The starting design is a 125-residue nanobody directed at a DUF488 domain-containing protein, and modelling finds no reliable way for it to sit on that target. All structures here are computed, and every verdict on binding is a prediction from the modelled interface, not a measurement.

Target sequence: MNIKLKRTYDAPEANDGYRVLVDRLWPRGIKKENLHADEWAKTIAPTTECRKTFNHDPERFDSFVSTYTAELNSNPDAETFVEQLKKLDLTTVTLLFSDKDTKYNNAVVLKKWLESKLK

Starting nanobody: EVQLVESGGGLVEAGGSLRLSCVASGLTLSDYNLAWFRQVPGQEREFVSHITYGTGRTYYADSVKGRFTISRDNAKNAMYLQMNELKPDDTAVYYCAAKDISVLLWRAEETMGFWGQGTQVTVSS

Residues are numbered sequentially along each chain, not by an antibody scheme. Substitutions are always in the nanobody, within its binding loops CDR1, CDR2 and CDR3. Each variant is built on and compared with the current lead, the best design so far.

## Leu105 to Asn

Leu105 in CDR3 has no defined partners, since the starting design has no settled pose. Would changing it to Asn give a better predicted binder?

Probably not; the two come out about even. Trading this greasy side chain for a small polar one leaves the pose unresolved, and the starting design remains the current lead.

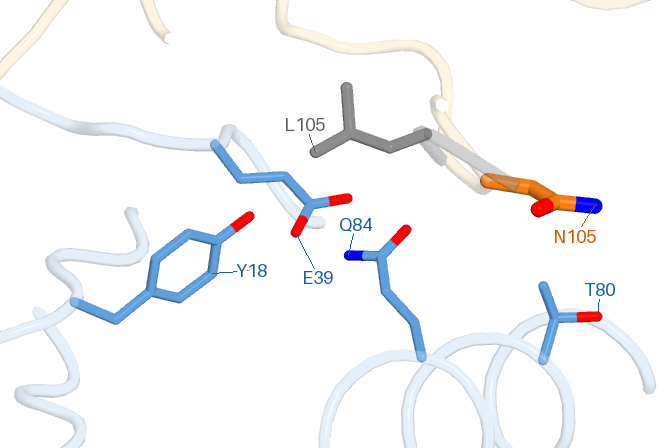
Leu105 to Asn near target Tyr18, Glu39, Thr80 and Gln84, with the old side chain gray, the new one orange and target residues blue. The close-ups each come from a single predicted structure, whose polar contacts are dashed; the description keeps to bonds found in a majority of the models.

## Tyr53 to Met, Leu105 to Asn

Tyr53 in CDR2 likewise has no defined partners. After Tyr53 to Met together with Leu105 to Asn, how well does the nanobody bind?

Probably far better than before, and this variant becomes the current lead. A credible pose appears: Met53 lies against target Lys32, while Asn105 rests on target Thr80 and makes a backbone hydrogen bond to Gln84. Since Asn105 alone changed little, Met53 seems necessary, by itself or in combination. Its flexible chain may suit the hydrocarbon stem of lysine better than a rigid ring does.

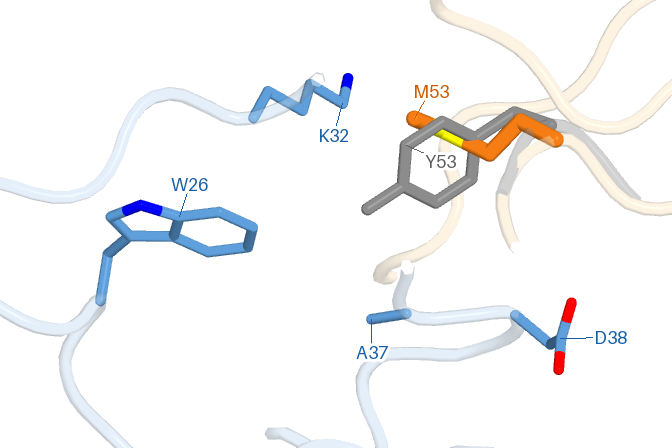
Tyr53 to Met, with target Trp26, Lys32, Ala37 and Asp38.

## Asn33 to His, Leu104 to Trp

Asn33 in CDR1 hydrogen-bonds to the backbone of target Asp38, and Leu104 in CDR3 nestles against target Glu39, Ala41, Asp77 and Phe81. Do Asn33 to His and Leu104 to Trp reduce affinity?

Yes, predicted affinity falls sharply, and the pose is no longer reliable. Both replacements are larger and may crowd well-fitted sites, though their effects cannot be separated.

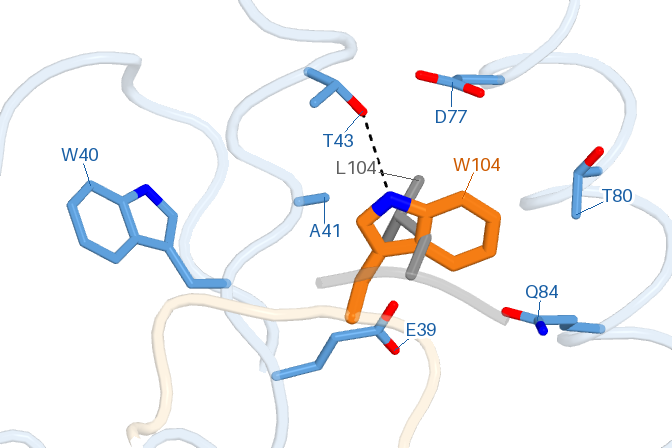
Leu104 to Trp, with target residues including Glu39, Ala41 and Asp77.

## Gly54 to Thr, Thr55 to Ile

In CDR2, Gly54 grazes target His36, Ala37 and Asp38. Thr55 touches target Arg19 and hydrogen-bonds to Asp38 through both backbone and side chain. Suppose Gly54 to Thr and Thr55 to Ile were introduced: what would happen to binding?

It would probably weaken greatly, as no convincing pose remains. Isoleucine lacks the hydroxyl that bonds to the aspartate, and threonine at 54 may restrict the turn. Either could be responsible.

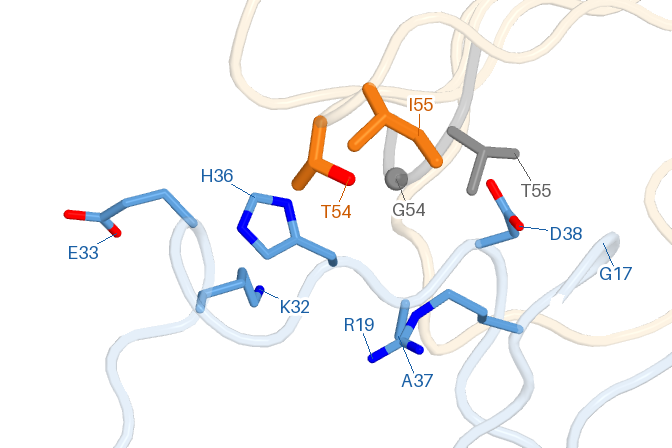
Gly54 to Thr and Thr55 to Ile, with target residues including Arg19, His36, Ala37 and Asp38.

## Met53 to Arg, Asn105 to Phe

Met53 leans on target Lys32, and Asn105 meets target Thr80 and Gln84. Assuming a variant with Met53 to Arg and Asn105 to Phe were built, would it beat the current lead?

Probably not; it is predicted to fall far short, with no settled pose. Arginine would put a positive charge beside the lysine, and phenylalanine a bulky ring beside polar residues. Both are plausible causes.

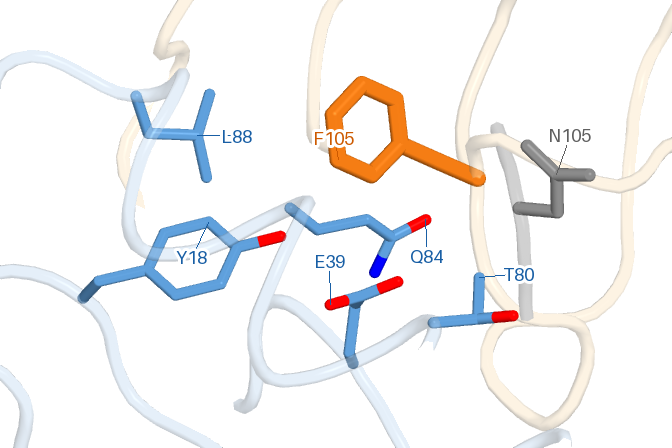
Asn105 to Phe, with target residues including Thr80 and Gln84.

## Arg57 to Met

Arg57 in CDR2 lies against target Tyr18 and Leu90. After Arg57 to Met, how well does the nanobody bind?

Probably better than before, and Met57 is carried forward. It keeps both contacts and adds target Gly17, while nanobody Gly54 gains a backbone hydrogen bond to target Asp38. This largely hydrophobic patch likely prefers a long side chain without a charge.

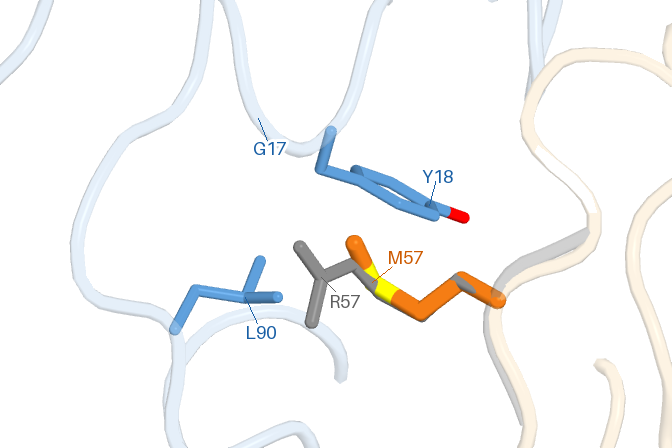
Arg57 to Met, with target Gly17, Tyr18 and Leu90.

## Asp31 to Tyr, Gly54 to Gln

Asp31 in CDR1 and Gly54 in CDR2 make backbone hydrogen bonds to target Lys32 and Asp38, respectively. Do Asp31 to Tyr and Gly54 to Gln reduce affinity?

No, predicted affinity holds about steady, and the current lead stays. Tyr31 touches target Lys32 and hydrogen-bonds to Glu33. Gln54 bonds to the target backbone at Lys32, His36 and Ala37, and both it and Thr55 touch His36. However, Met53 loses Lys32, and Thr55 loses Arg19 and its backbone bond to Asp38. Gains and losses seem to cancel.

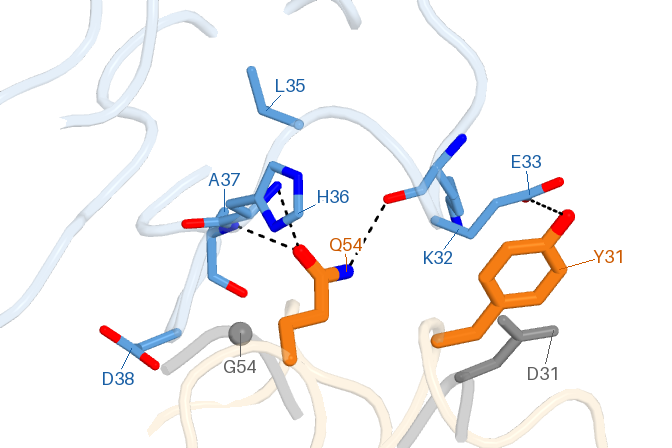
Asp31 to Tyr and Gly54 to Gln, with target residues including Lys32, Glu33, His36 and Ala37.

## Trp106 to Leu, Met112 to Tyr

In CDR3, Trp106 covers target Gln84 and Leu88 and makes a backbone hydrogen bond to Gln84; Met112 has no lasting target contact. Suppose Trp106 to Leu and Met112 to Tyr were introduced: what would happen to binding?

Probably little change, so neither is kept. Leu106 retains the backbone bond but lies against target Tyr18 and Glu39 instead, and Tyr112 finds no steady partner. Small shifts elsewhere may balance out, including a new Gly54 bond to the backbone of target Ala37 and the loss of Leu104's contact with target Asp77.

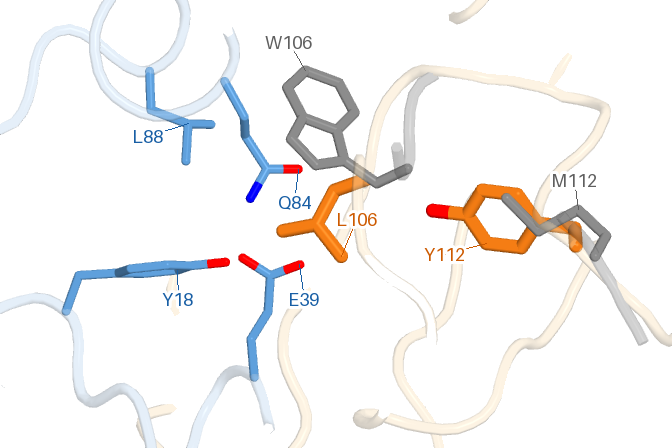
Trp106 to Leu and Met112 to Tyr, with target Tyr18, Glu39, Gln84 and Leu88.

## Gly56 to Leu

Gly56 in CDR2 only brushes target Asp38. Would a Gly56 to Leu variant beat the current lead at binding?

Most likely, yes, and it takes over as the current lead. Leu56 still just skims Asp38, and Asn105 loses its packing against target Thr80, so the contacts do not explain the gain. Replacing a flexible glycine might steady the loop.

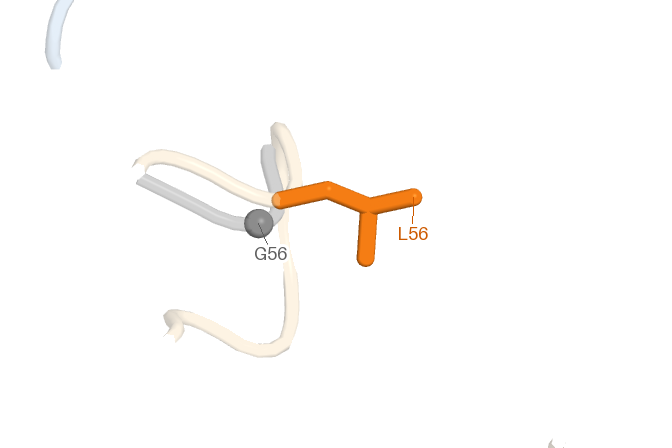
Gly56 to Leu, with no target residue close enough to be drawn.

## Met53 to Phe

Met53 still rests on target Lys32. After Met53 to Phe, how well does the nanobody bind?

Probably far less well than before. Yet Phe53 touches both Lys32 and Glu33 of the target, and Tyr59, Asn105 and Trp106 gain contacts with target Lys87, Thr80 and Gln84, respectively. The contacts do not account for the drop, but the original Tyr53 also fared poorly, suggesting that a ring is awkward here.

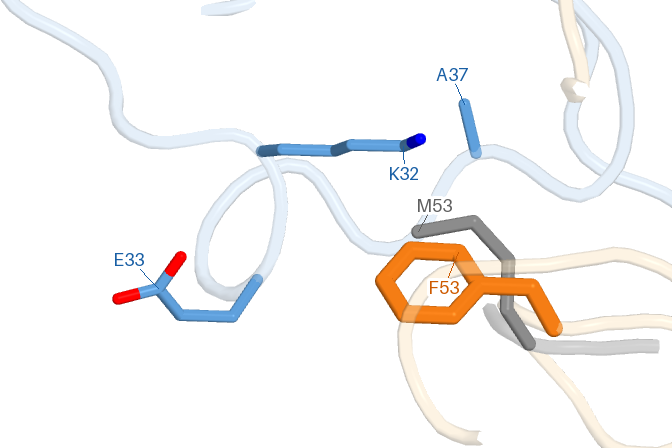
Met53 to Phe, with target Lys32, Glu33 and Ala37.

## Met57 to Ile, Trp106 to Leu

Met57 touches target Tyr18 and Leu90, and Trp106 touches target Gln84 and Leu88. Do Met57 to Ile and Trp106 to Leu reduce affinity?

Yes, predicted affinity drops steeply. Ile57 keeps the same partners, while Leu106 trades Leu88 for Tyr18 and makes a backbone bond to Gln84. Leu106 was tolerated earlier in different company, so the shorter, branched isoleucine is a suspect, but it is not tested alone.

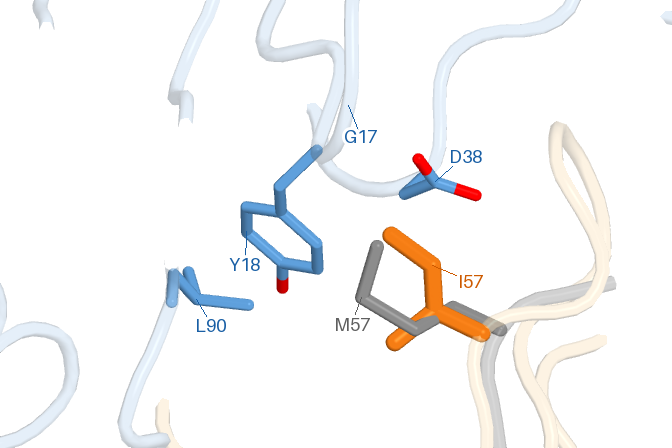
Met57 to Ile, with target Gly17, Tyr18, Asp38 and Leu90.

## Thr52 to His

Thr52 in CDR2 sits against target Asp38 and hydrogen-bonds to it. Suppose Thr52 to His were introduced: what would happen to binding?

It would probably weaken severely, and the pose becomes uncertain. Histidine can donate a hydrogen bond too, but its ring likely cannot fit where the small hydroxyl meets the aspartate.

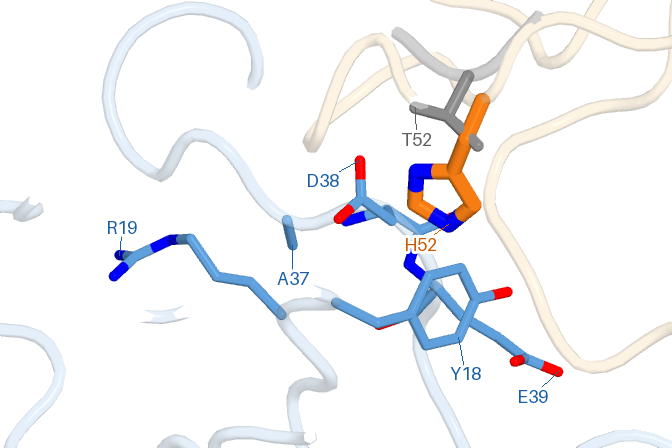
Thr52 to His laid onto the earlier design's pose, with target residues including Arg19, Asp38 and Glu39.

## Asn105 to Asp, Trp106 to Phe

Asn105 now makes only glancing contact with target Thr80 and Gln84, while Trp106 lies on Gln84 and Leu88. Would a variant with Asn105 to Asp and Trp106 to Phe outdo the current lead at binding?

Most likely, yes, and both substitutions are kept. Each new residue makes a backbone hydrogen bond to target Gln84, and Phe106 preserves the packing on Gln84 and Leu88. The pair may seat CDR3 more closely against this target helix, though neither can take the credit alone.

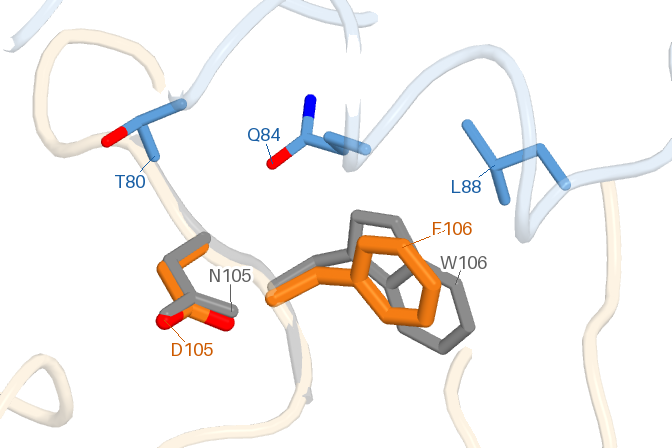
Asn105 to Asp and Trp106 to Phe, with target Thr80, Gln84 and Leu88.

## Ser102 to Tyr, Phe106 to Trp

Ser102 in CDR3 touches target Trp40, and Phe106 holds target Gln84 and Leu88. After Ser102 to Tyr and Phe106 to Trp, how well does the nanobody bind?

Probably much less well, with no dependable pose. Earlier leads accommodated Trp106, so crowding by Tyr102 is the likelier cause, although Trp106 now has a different neighbour at 105.

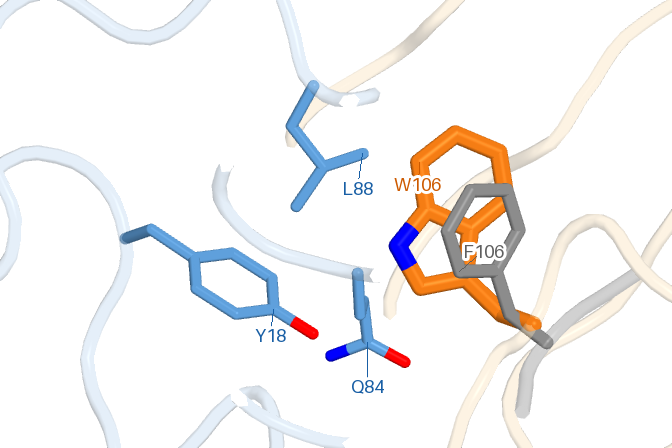
Phe106 to Trp, with target Tyr18, Gln84 and Leu88.

## Leu104 to Val, Asp105 to Asn

Leu104 reaches target Glu39, Asp77 and Phe81, and the backbone of Asp105 bonds to target Gln84. Do Leu104 to Val and Asp105 to Asn reduce affinity?

Yes, the predicted loss is large. Val104 touches only target Thr80, Asn105 bonds to Gln84 through its side chain, and nanobody Ile101 loses target Glu39. Valine may be too short to fill leucine's place, though the change at 105 could contribute.

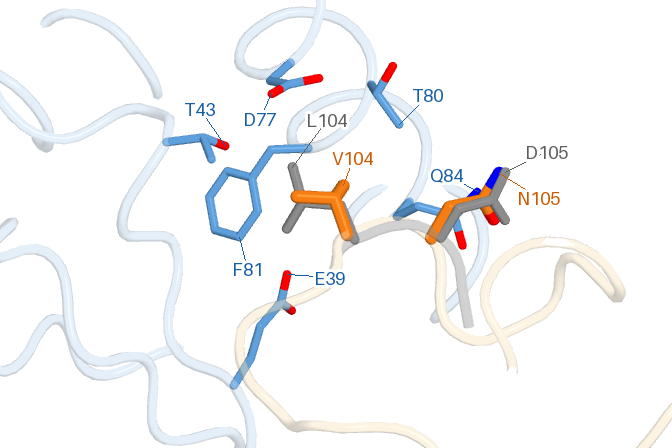
Leu104 to Val and Asp105 to Asn, with target residues including Glu39, Asp77, Thr80, Phe81 and Gln84.

## Leu56 to Phe, Ile101 to Thr

Leu56 hardly meets target Asp38. Ile101 in CDR3 fits against target Trp26, Lys32, Glu39 and Trp40, pairing its backbone with that of Trp40. Suppose Leu56 to Phe and Ile101 to Thr were introduced: what would happen to binding?

It would probably weaken a great deal, and no clear pose survives. A smaller, polar threonine likely suits the two tryptophans poorly, but an effect of Phe56 cannot be excluded.

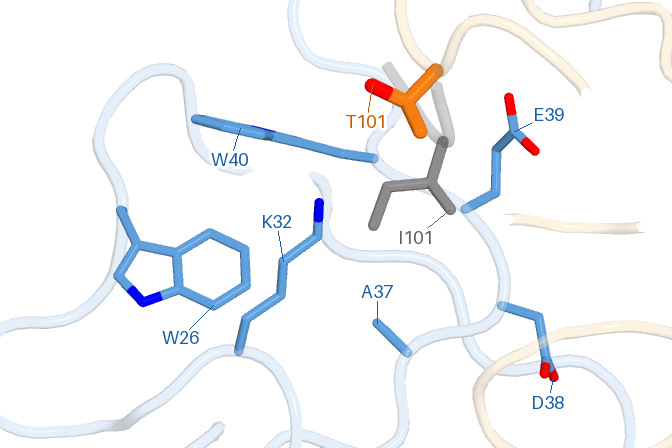
Ile101 to Thr, with target residues including Trp26, Lys32, Glu39 and Trp40.

## Asn33 to Arg, Phe106 to Gly

Asn33 bonds to the backbone of target Asp38, and Phe106 covers target Gln84 and Leu88. Would a variant with Asn33 to Arg and Phe106 to Gly beat the current lead?

Probably not; predicted binding is far poorer and the pose unresolved. Arginine may be too long for asparagine's bond, while glycine removes the ring and may loosen CDR3. Either could explain the result.

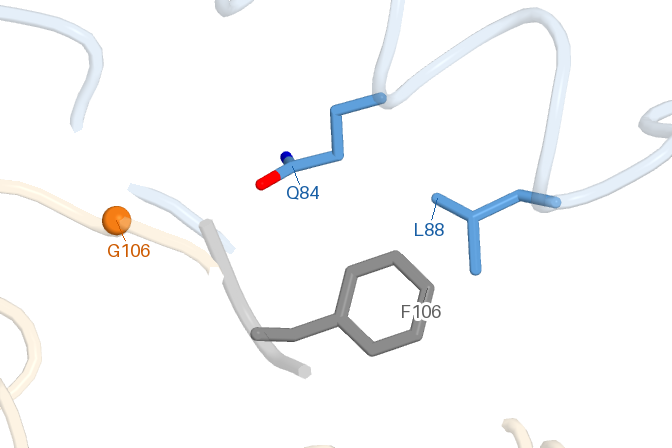
Phe106 to Gly laid onto the earlier design's pose, with target Gln84 and Leu88.

## Glu109 to Pro, Met112 to Tyr

Neither Glu109 nor Met112, both in CDR3, keeps a steady contact with the target. After Glu109 to Pro and Met112 to Tyr, how well does the nanobody bind?

Probably better than before, and both are kept. Neither new residue engages the target, but Asp105 gains packing against target Thr80. The effect seems indirect, perhaps through proline stiffening the loop, though Tyr112 may share in it.

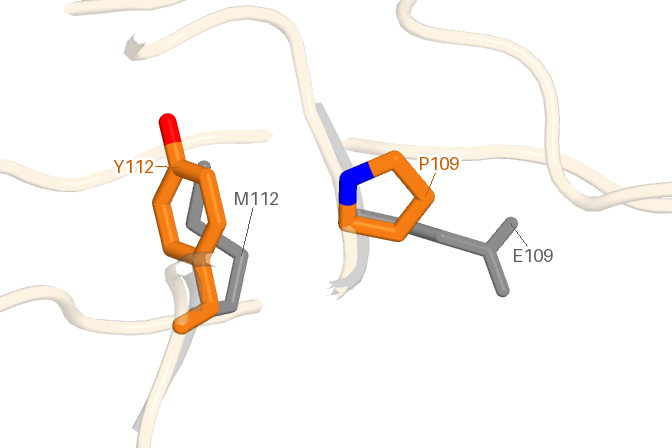
Glu109 to Pro and Met112 to Tyr, with no target residue close enough to be drawn.

## The resulting design

This last variant is the best overall, with a confidently modelled interface and far better predicted binding than the start. It carries Met53, Leu56, Met57, Asp105, Phe106, Pro109 and Tyr112.

Final nanobody: EVQLVESGGGLVEAGGSLRLSCVASGLTLSDYNLAWFRQVPGQEREFVSHITMGTLMTYYADSVKGRFTISRDNAKNAMYLQMNELKPDDTAVYYCAAKDISVLDFRAPETYGFWGQGTQVTVSS

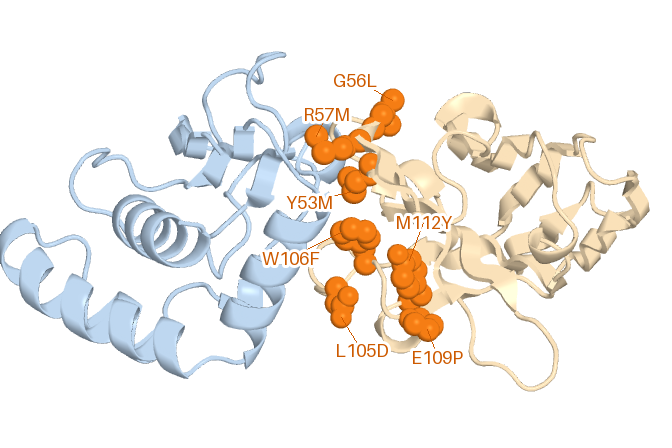
The final complex, with the target pale blue, the nanobody pale orange and side chains that differ from the start as orange spheres.

Around target Asp38, the predictions favor small hydrogen-bonding side chains: Thr52 and Thr55 for the aspartate itself and Asn33 for its backbone. At target Lys32 they favor flexible Met53, supported by Asp31 and a salt bridge from Asp100. Target Tyr18 and Leu90 are best served by the long, uncharged Met57.

In CDR3, the predictions favor medium-sized hydrophobic residues, Ile101 against target Trp26 and Trp40 and Leu104 against Ala41 and Phe81, with a small Ser102 between them. Asp105 and Phe106 hold target Gln84 through their backbones, and the Phe106 ring covers Leu88. Positions with little or no contact, such as 56, 109 and 112, are also worth varying.

The clearest things to avoid are an aromatic ring at 53 and histidine at 52. Paired substitutions also warn, less certainly, against added bulk at 33 or 102, resizing 104, losing the hydroxyl at 55, branching at 57, polarity at 101 and removing the side chain at 106.